# Reading a nanobody interface with a nuclear transport factor 2 family protein

A helical glutamate, met by several residues of the nanobody's CDR2 loop, distinguishes this site on a bacterial nuclear transport factor 2 family protein.

Target sequence: MASAVDLWHQCVENASLNPEMMTEDVVFHSPYVYTPIKGKINVSRYLEAAGMVFLNSNFRYIEEIIGDKQACLVFEVTINDLYVNGVDYLIWNDQQKLTEIRVFIRPFEALNEIKKFMVKYL

Starting nanobody: EVQLVESGGRLVRTGGSLRLSCAASGFTFSSYIMGWFRQAPGKEREVVAAISATFGLTWHADFVKGRFTISRDNAKNTVYLQMNSLKPEDTAVYYCAASDGRFSPPSIDYWGQGTQVTVSS

Backbone model:
Amino acid sequence: MASAVDLWHQCVENASLNPEMMTEDVVFHSPYVYTPIKGKINVSRYLEAAGMVFLNSNFRYIEEIIGDKQACLVFEVTINDLYVNGVDYLIWNDQQKLTEIRVFIRPFEALNEIKKFMVKYL
Amino acid sequence: EVQLVESGGRLVRTGGSLRLSCAASGFTFSSYIMGWFRQAPGKEREVVAAISATFGLTWHADFVKGRFTISRDNAKNTVYLQMNSLKPEDTAVYYCAASDGRFSPPSIDYWGQGTQVTVSS
């Protein structure tokens, strides 16, 4: 059985979301606003939009800390000479389906610039 | 077996408009990010615009933002690039591209043959 982390990497690498990798009531917490995005369809739309932000980039995971039902995947990317460093925090259930996703981004300049693109999908 | 066939490239005056089309066959079109690259003489290919597979979300390079609009028609397996307010620096061969992953040259699965766009002053 493929792990939630393996499915996540396949999704990120292929820019193709597998709707079976998330529960119907999955919750996504963006780094930009307090209000979470709820539901598989809404979260899938948001994640696809986030993938477009990193289109044609050197996005890569540089460190991964994987627990029993949660993981922190640390990434780096440069967009238009702007350094971005962040964490994808994933939580999954016993069926290896994601139930919660949180994203953290530094530095503030990167967060602020990416928010300008992403705000229309929040 | 896989084909991406561009059309619509031609000579046009500065300030003019042009629509490029790319007809796709041989793969599941609706599962792919589709988009356009361009290559001017002596330069590397650069991404112009892309459109996501599932939700049709668009991305445009800063140098074309507000002037070019990408769209797709999954029923016709076709992706389009509407090019308005054309400038001489837009002169290039425009390539249709498809990827089921990231949209950078190493990750592109299929390339078209290209269509020449020439913008005169």

Every structure and outcome here comes from computation, not from an assay. Each variant is compared with its parent, the best design so far. Numbering is sequential along each chain and follows no antibody scheme.

## T54S

Problem: In CDR2, Thr54 hydrogen-bonds to target Glu48 through both backbone and side chain. How does T54S affect the bound state?

Solution: Its predicted stability is about the same, so the parent stays. Serine keeps only the backbone bond, suggesting that the side-chain bond adds little.

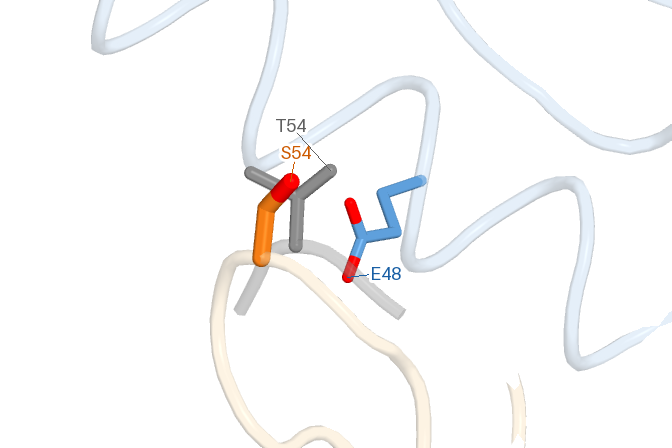
T54S beside target Glu48, with the old side chain gray, the new one orange and the target blue. In every panel, a dashed line is a polar contact in that particular model; the text follows the consensus of the predictions, so the two can differ.

## W59M

Problem: CDR2's Trp59 rests against target Met52 and Leu55. Does W59M tend to improve or spoil binding?

Solution: It tends to spoil predicted binding. No reliable pose emerges, but methionine may cover this hydrophobic patch less well than a broad ring.

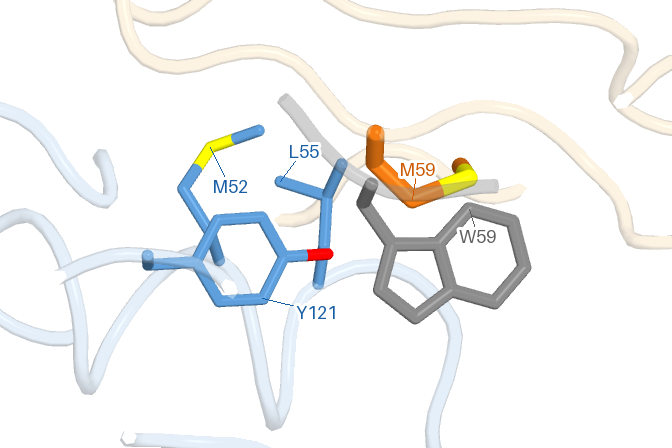
W59M with target Met52, Leu55 and Tyr121.

## A50S/S52R

Problem: In CDR2, Ala50 touches target Leu55, while Ser52 lies against target Glu48 and Met52, hydrogen-bonding to the glutamate. If we introduce A50S/S52R, does binding go down?

Solution: Yes, predicted binding drops. The pose is uncertain. Arginine may crowd the site, though either change could be responsible.

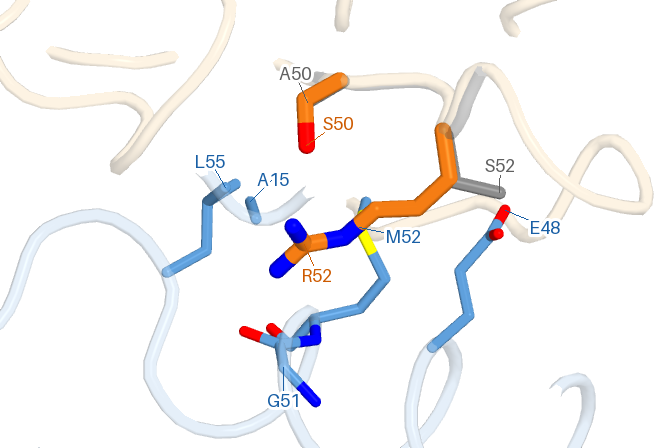
A50S/S52R laid onto the parent's pose, near target Glu48, Met52 and Leu55.

## S52F/L57V

Problem: Binder Ser52 meets target Glu48 and Met52, and CDR2's Leu57 meets target Glu48, Ala49 and Tyr121. Does the S52F/L57V variant hold on more tightly?

Solution: Seemingly not; its modelled grip loosens. Without a dependable pose, added bulk at one position and lost reach at the other are both plausible causes.

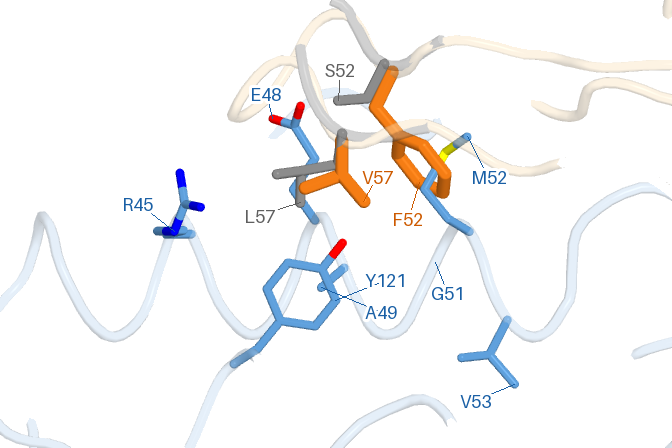
S52F/L57V laid onto the parent's pose, near target Glu48, Ala49, Met52 and Tyr121.

## F55Y/F103N

Problem: CDR2's Phe55 lies along target Ser44, Arg45 and Glu48, and CDR3's Phe103 covers target Leu55. What does F55Y/F103N do to the bound state?

Solution: It is predicted to be destabilised. No trustworthy pose results. Losing the CDR3 ring may cost hydrophobic contact, but the tyrosine could also contribute.

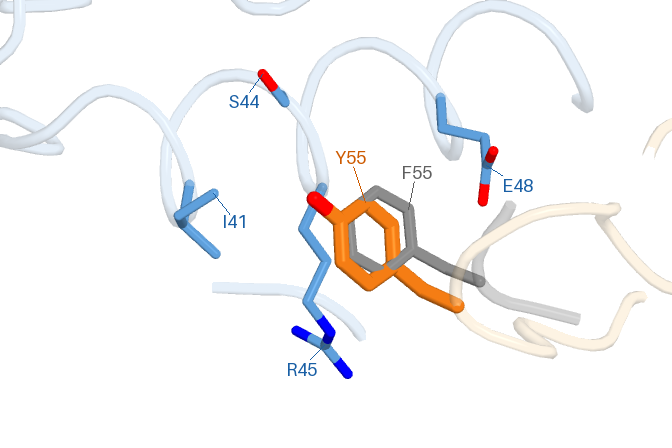
F55Y with target Ile41, Ser44, Arg45 and Glu48.

## S104T

Problem: CDR3's Ser104 touches target Asn56. Is S104T likely to improve binding or spoil it?

Solution: It improves predicted binding and is carried forward. Threonine keeps that contact, while target Leu55 gains packing from binder Ile33 and a backbone-to-backbone hydrogen bond with binder Phe103. The branched side chain may steady the loop.

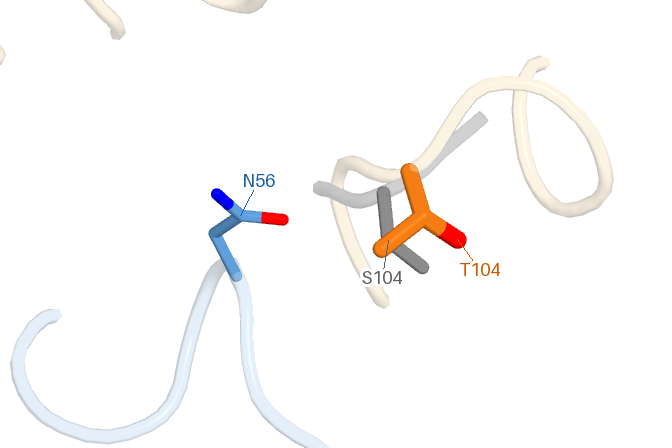
S104T beside target Asn56.

## I33V/D100R

Problem: CDR1's Ile33 contacts target Ala15 and Leu55, and CDR3's Asp100 shares a backbone hydrogen bond with that alanine. Does binding fall with I33V/D100R?

Solution: No, predicted binding rises, and both changes join the parent. Valine only grazes the old partners, while arginine keeps the backbone bond and leans on target Asn14. That contact may help, but neither change is tested alone.

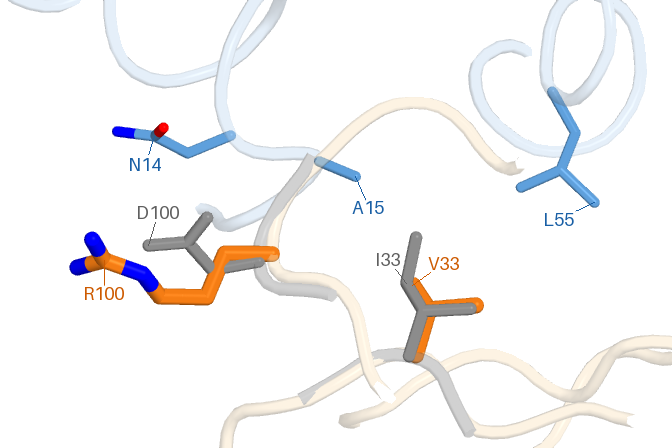
I33V/D100R with target Asn14, Ala15 and Leu55.

## R102I

Problem: CDR3's Arg102 lies against target Phe59. Does the R102I variant grip more firmly?

Solution: Apparently not; its computed grip weakens. Isoleucine merely brushes target Glu13, Leu55 and Ser57. Although binder Ala50 gains contact with target Leu55, the lost reach to the phenylalanine probably matters more.

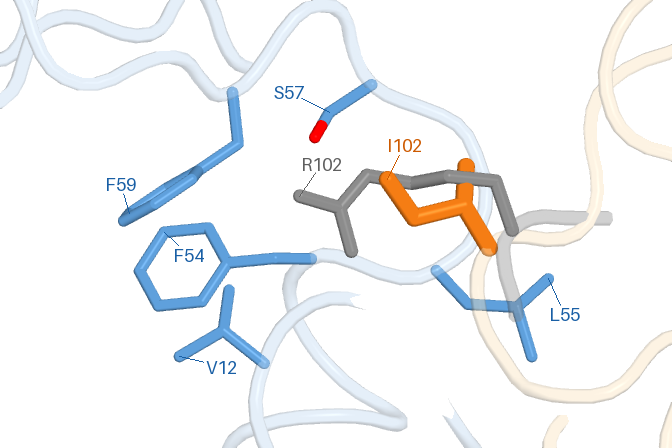
R102I with target Leu55, Ser57 and Phe59.

## F55D

Problem: Binder Phe55 contacts target Ser44, Arg45 and Glu48, and its backbone hydrogen-bonds to the glutamate. How would you characterise the impact of F55D?

Solution: The modelled bound state is greatly destabilised. No pose is convincing. Aspartate removes the ring's packing surface and may also repel the glutamate.

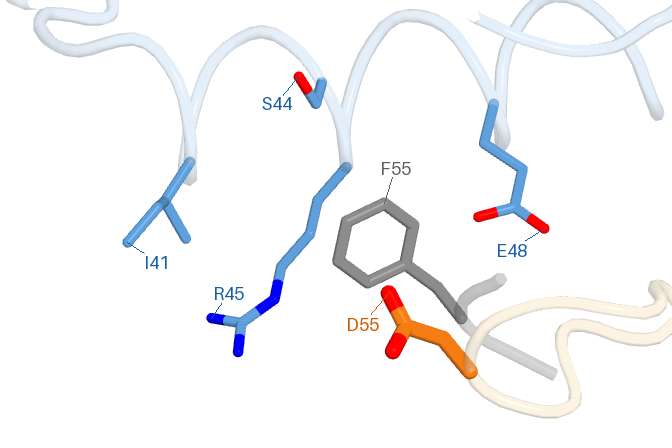
F55D with target Ser44, Arg45 and Glu48.

## F55K

Problem: F55K puts a positive charge where the same binder ring meets target Ser44, Arg45 and Glu48. Does it help or harm binding?

Solution: It harms predicted binding severely, again leaving no reliable pose. Since both charges fare badly, the missing ring is the likelier explanation.

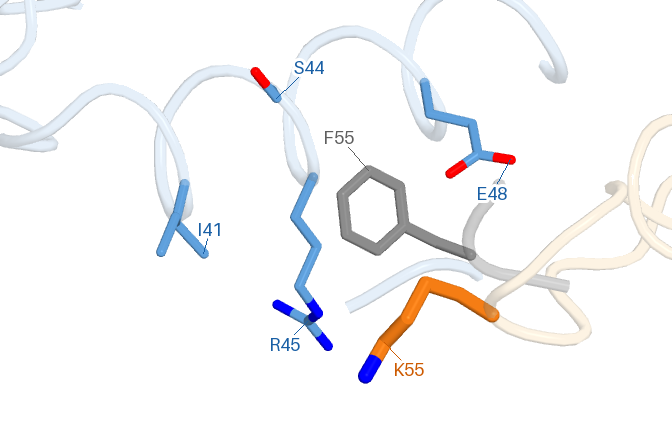
F55K with target Ser44, Arg45 and Glu48.

## F103P

Problem: Binder Phe103 holds target Leu55 through packing and a backbone hydrogen bond. If we introduce F103P, does binding drop?

Solution: Yes, it is expected to drop. Proline still touches the leucine, but the bond disappears, as does contact between framework Val47 and target Asn56. Proline's missing amide hydrogen or constrained backbone could explain this.

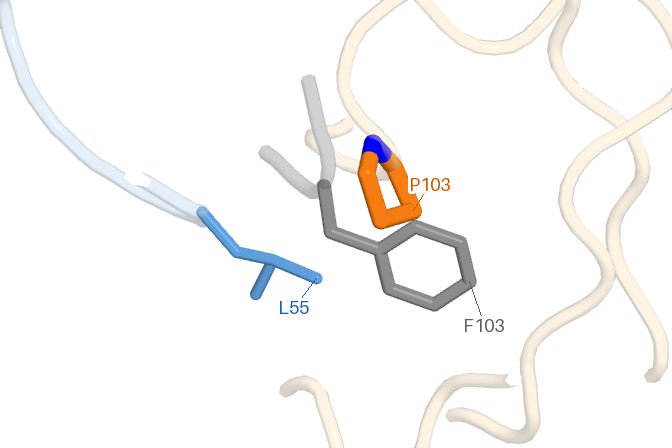
F103P beside target Leu55.

## L57I

Problem: Binder Leu57 sits against target Glu48, Ala49 and Tyr121. Does the L57I variant hold the target more tightly?

Solution: Seemingly yes, far more tightly in the prediction, and it becomes the parent. Isoleucine keeps those partners and adds target Met52 and Phe117, while binder Arg102 gains a hydrogen bond to the backbone of target Ser57. Branching nearer the backbone apparently fits this largely hydrophobic surface better.

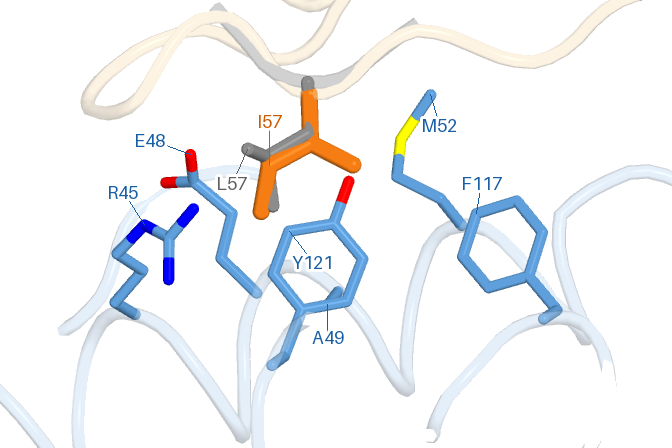
L57I with target Glu48, Ala49, Met52, Phe117 and Tyr121.

## I57L/R102F

Problem: Binder Ile57 contacts target Glu48, Ala49, Met52, Phe117 and Tyr121. Binder Arg102 rests on target Phe59 and bonds to the target backbone there and at Ser57. How does I57L/R102F affect the bound state?

Solution: It is destabilised in the model. Leucine loses target Met52 and Phe117. Phenylalanine touches target Phe54, Leu55 and Phe59 without arginine's bonds, and binder Thr58 gains a backbone bond to target Tyr121. Leucine already ranks below isoleucine, so phenylalanine's own effect is unclear.

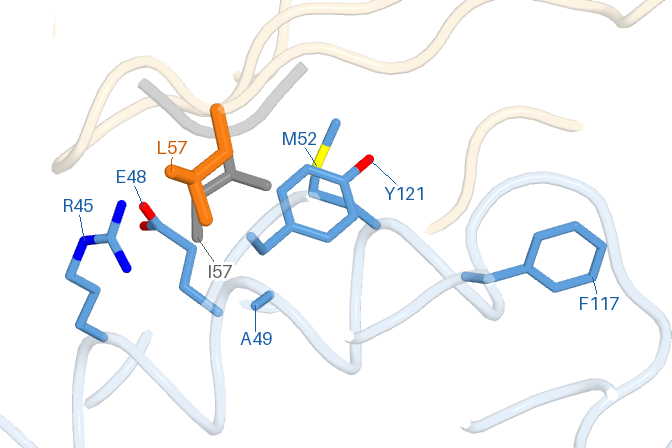
I57L with target Met52, Phe117 and Tyr121.

## S99P

Problem: CDR3's Ser99 has no lasting contact with the target. Does S99P tend to improve or spoil binding?

Solution: It tends to spoil predicted binding. Proline makes no steady contact either, yet binder Trp59 loses target Met52 and Leu55, and binder Arg102 loses its bond to target Ser57. Proline may reshape the loop and shift its neighbours.

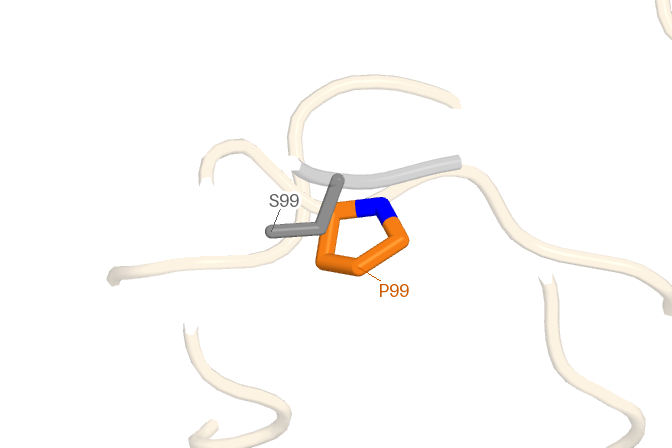
S99P, with no target residue near enough to draw.

## F55N

Problem: Binder Phe55 spans target Ser44, Arg45 and Glu48. Does binding go down with the uncharged change F55N?

Solution: Yes, predicted binding drops sharply. Asparagine keeps the backbone bond and adds a side-chain bond to target Glu48, still touching Arg45 but losing Ser44. Hydrogen bonding seems a poor substitute for the ring's surface.

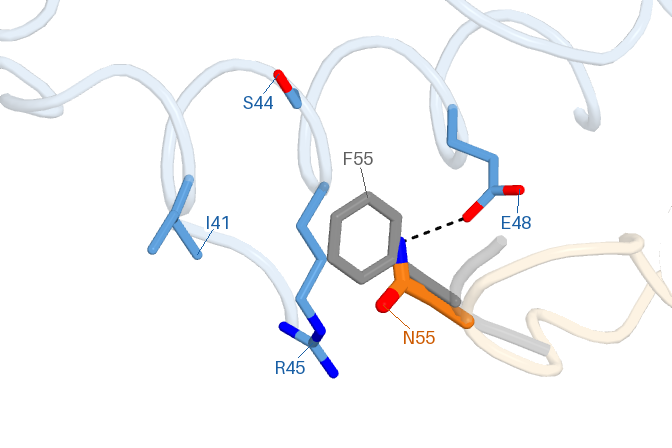
F55N with target Ser44, Arg45 and Glu48.

## S31H/I57Q

Problem: CDR1's Ser31 makes no consistent contact, while binder Ile57 touches target Glu48, Ala49, Met52, Phe117 and Tyr121. Does the S31H/I57Q variant hold on more tightly?

Solution: Seemingly not; its predicted grip loosens greatly. Histidine finds no steady partner. Glutamine bonds to the backbone of target Arg45 but loses Met52 and Phe117, and binder Arg102 loses its bond to target Ser57. Lost hydrophobic packing is a plausible cause, though the changes are not separated.

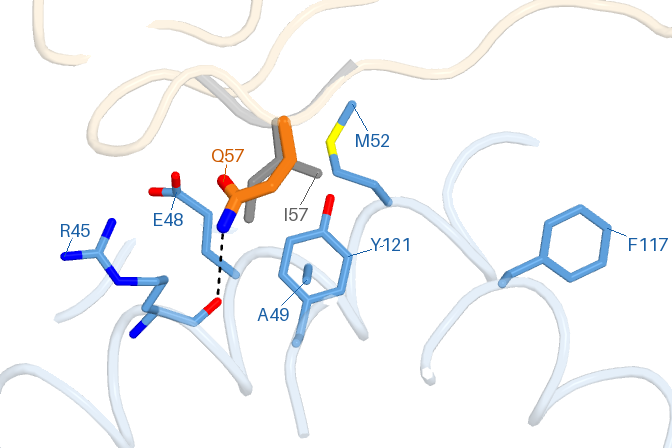
I57Q with target Arg45, Met52, Phe117 and Tyr121.

## I33V/L57I/D100R/S104T

The best design overall carries these changes, ranks far above the start and has a confidently predicted interface.

Final nanobody: EVQLVESGGRLVRTGGSLRLSCAASGFTFSSYVMGWFRQAPGKEREVVAAISATFGITWHADFVKGRFTISRDNAKNTVYLQMNSLKPEDTAVYYCAASRGRFTPPSIDYWGQGTQVTVSS

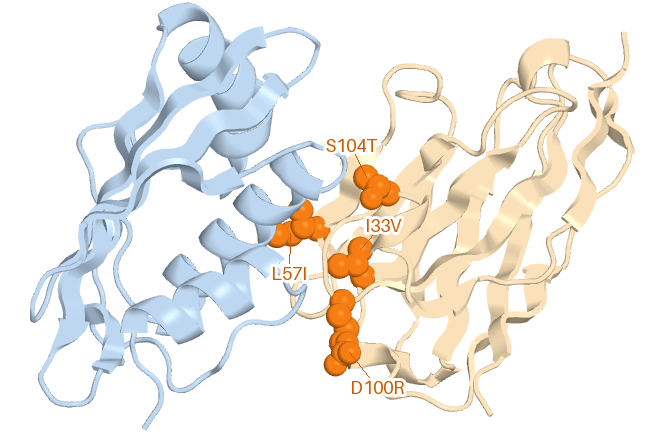
The final complex, with the target pale blue, the binder pale orange and side chains that differ from the start as orange spheres.

## What this target wants

In CDR2, the predictions favor well-fitted hydrophobic side chains: Phe55 along the helix bearing target Glu48, Ile57 reaching target Met52 and Phe117, and Trp59 over target Met52 and Leu55. Small hydroxyl residues at binder positions 52 and 54 bond to the glutamate, with serine or threonine acceptable at 54.

In CDR3, they favor Arg102 reaching the target backbone, Phe103 bonded to target Leu55, and Thr104 beside target Asn56. Binder Val33 and Arg100 are supported only as a pair.

They disfavor aspartate, lysine or asparagine at binder position 55, methionine at 59, isoleucine at 102, and proline at 99 or 103. Bulk at 52 and glutamine at 57 also look unfavorable, though that evidence comes only from combined changes.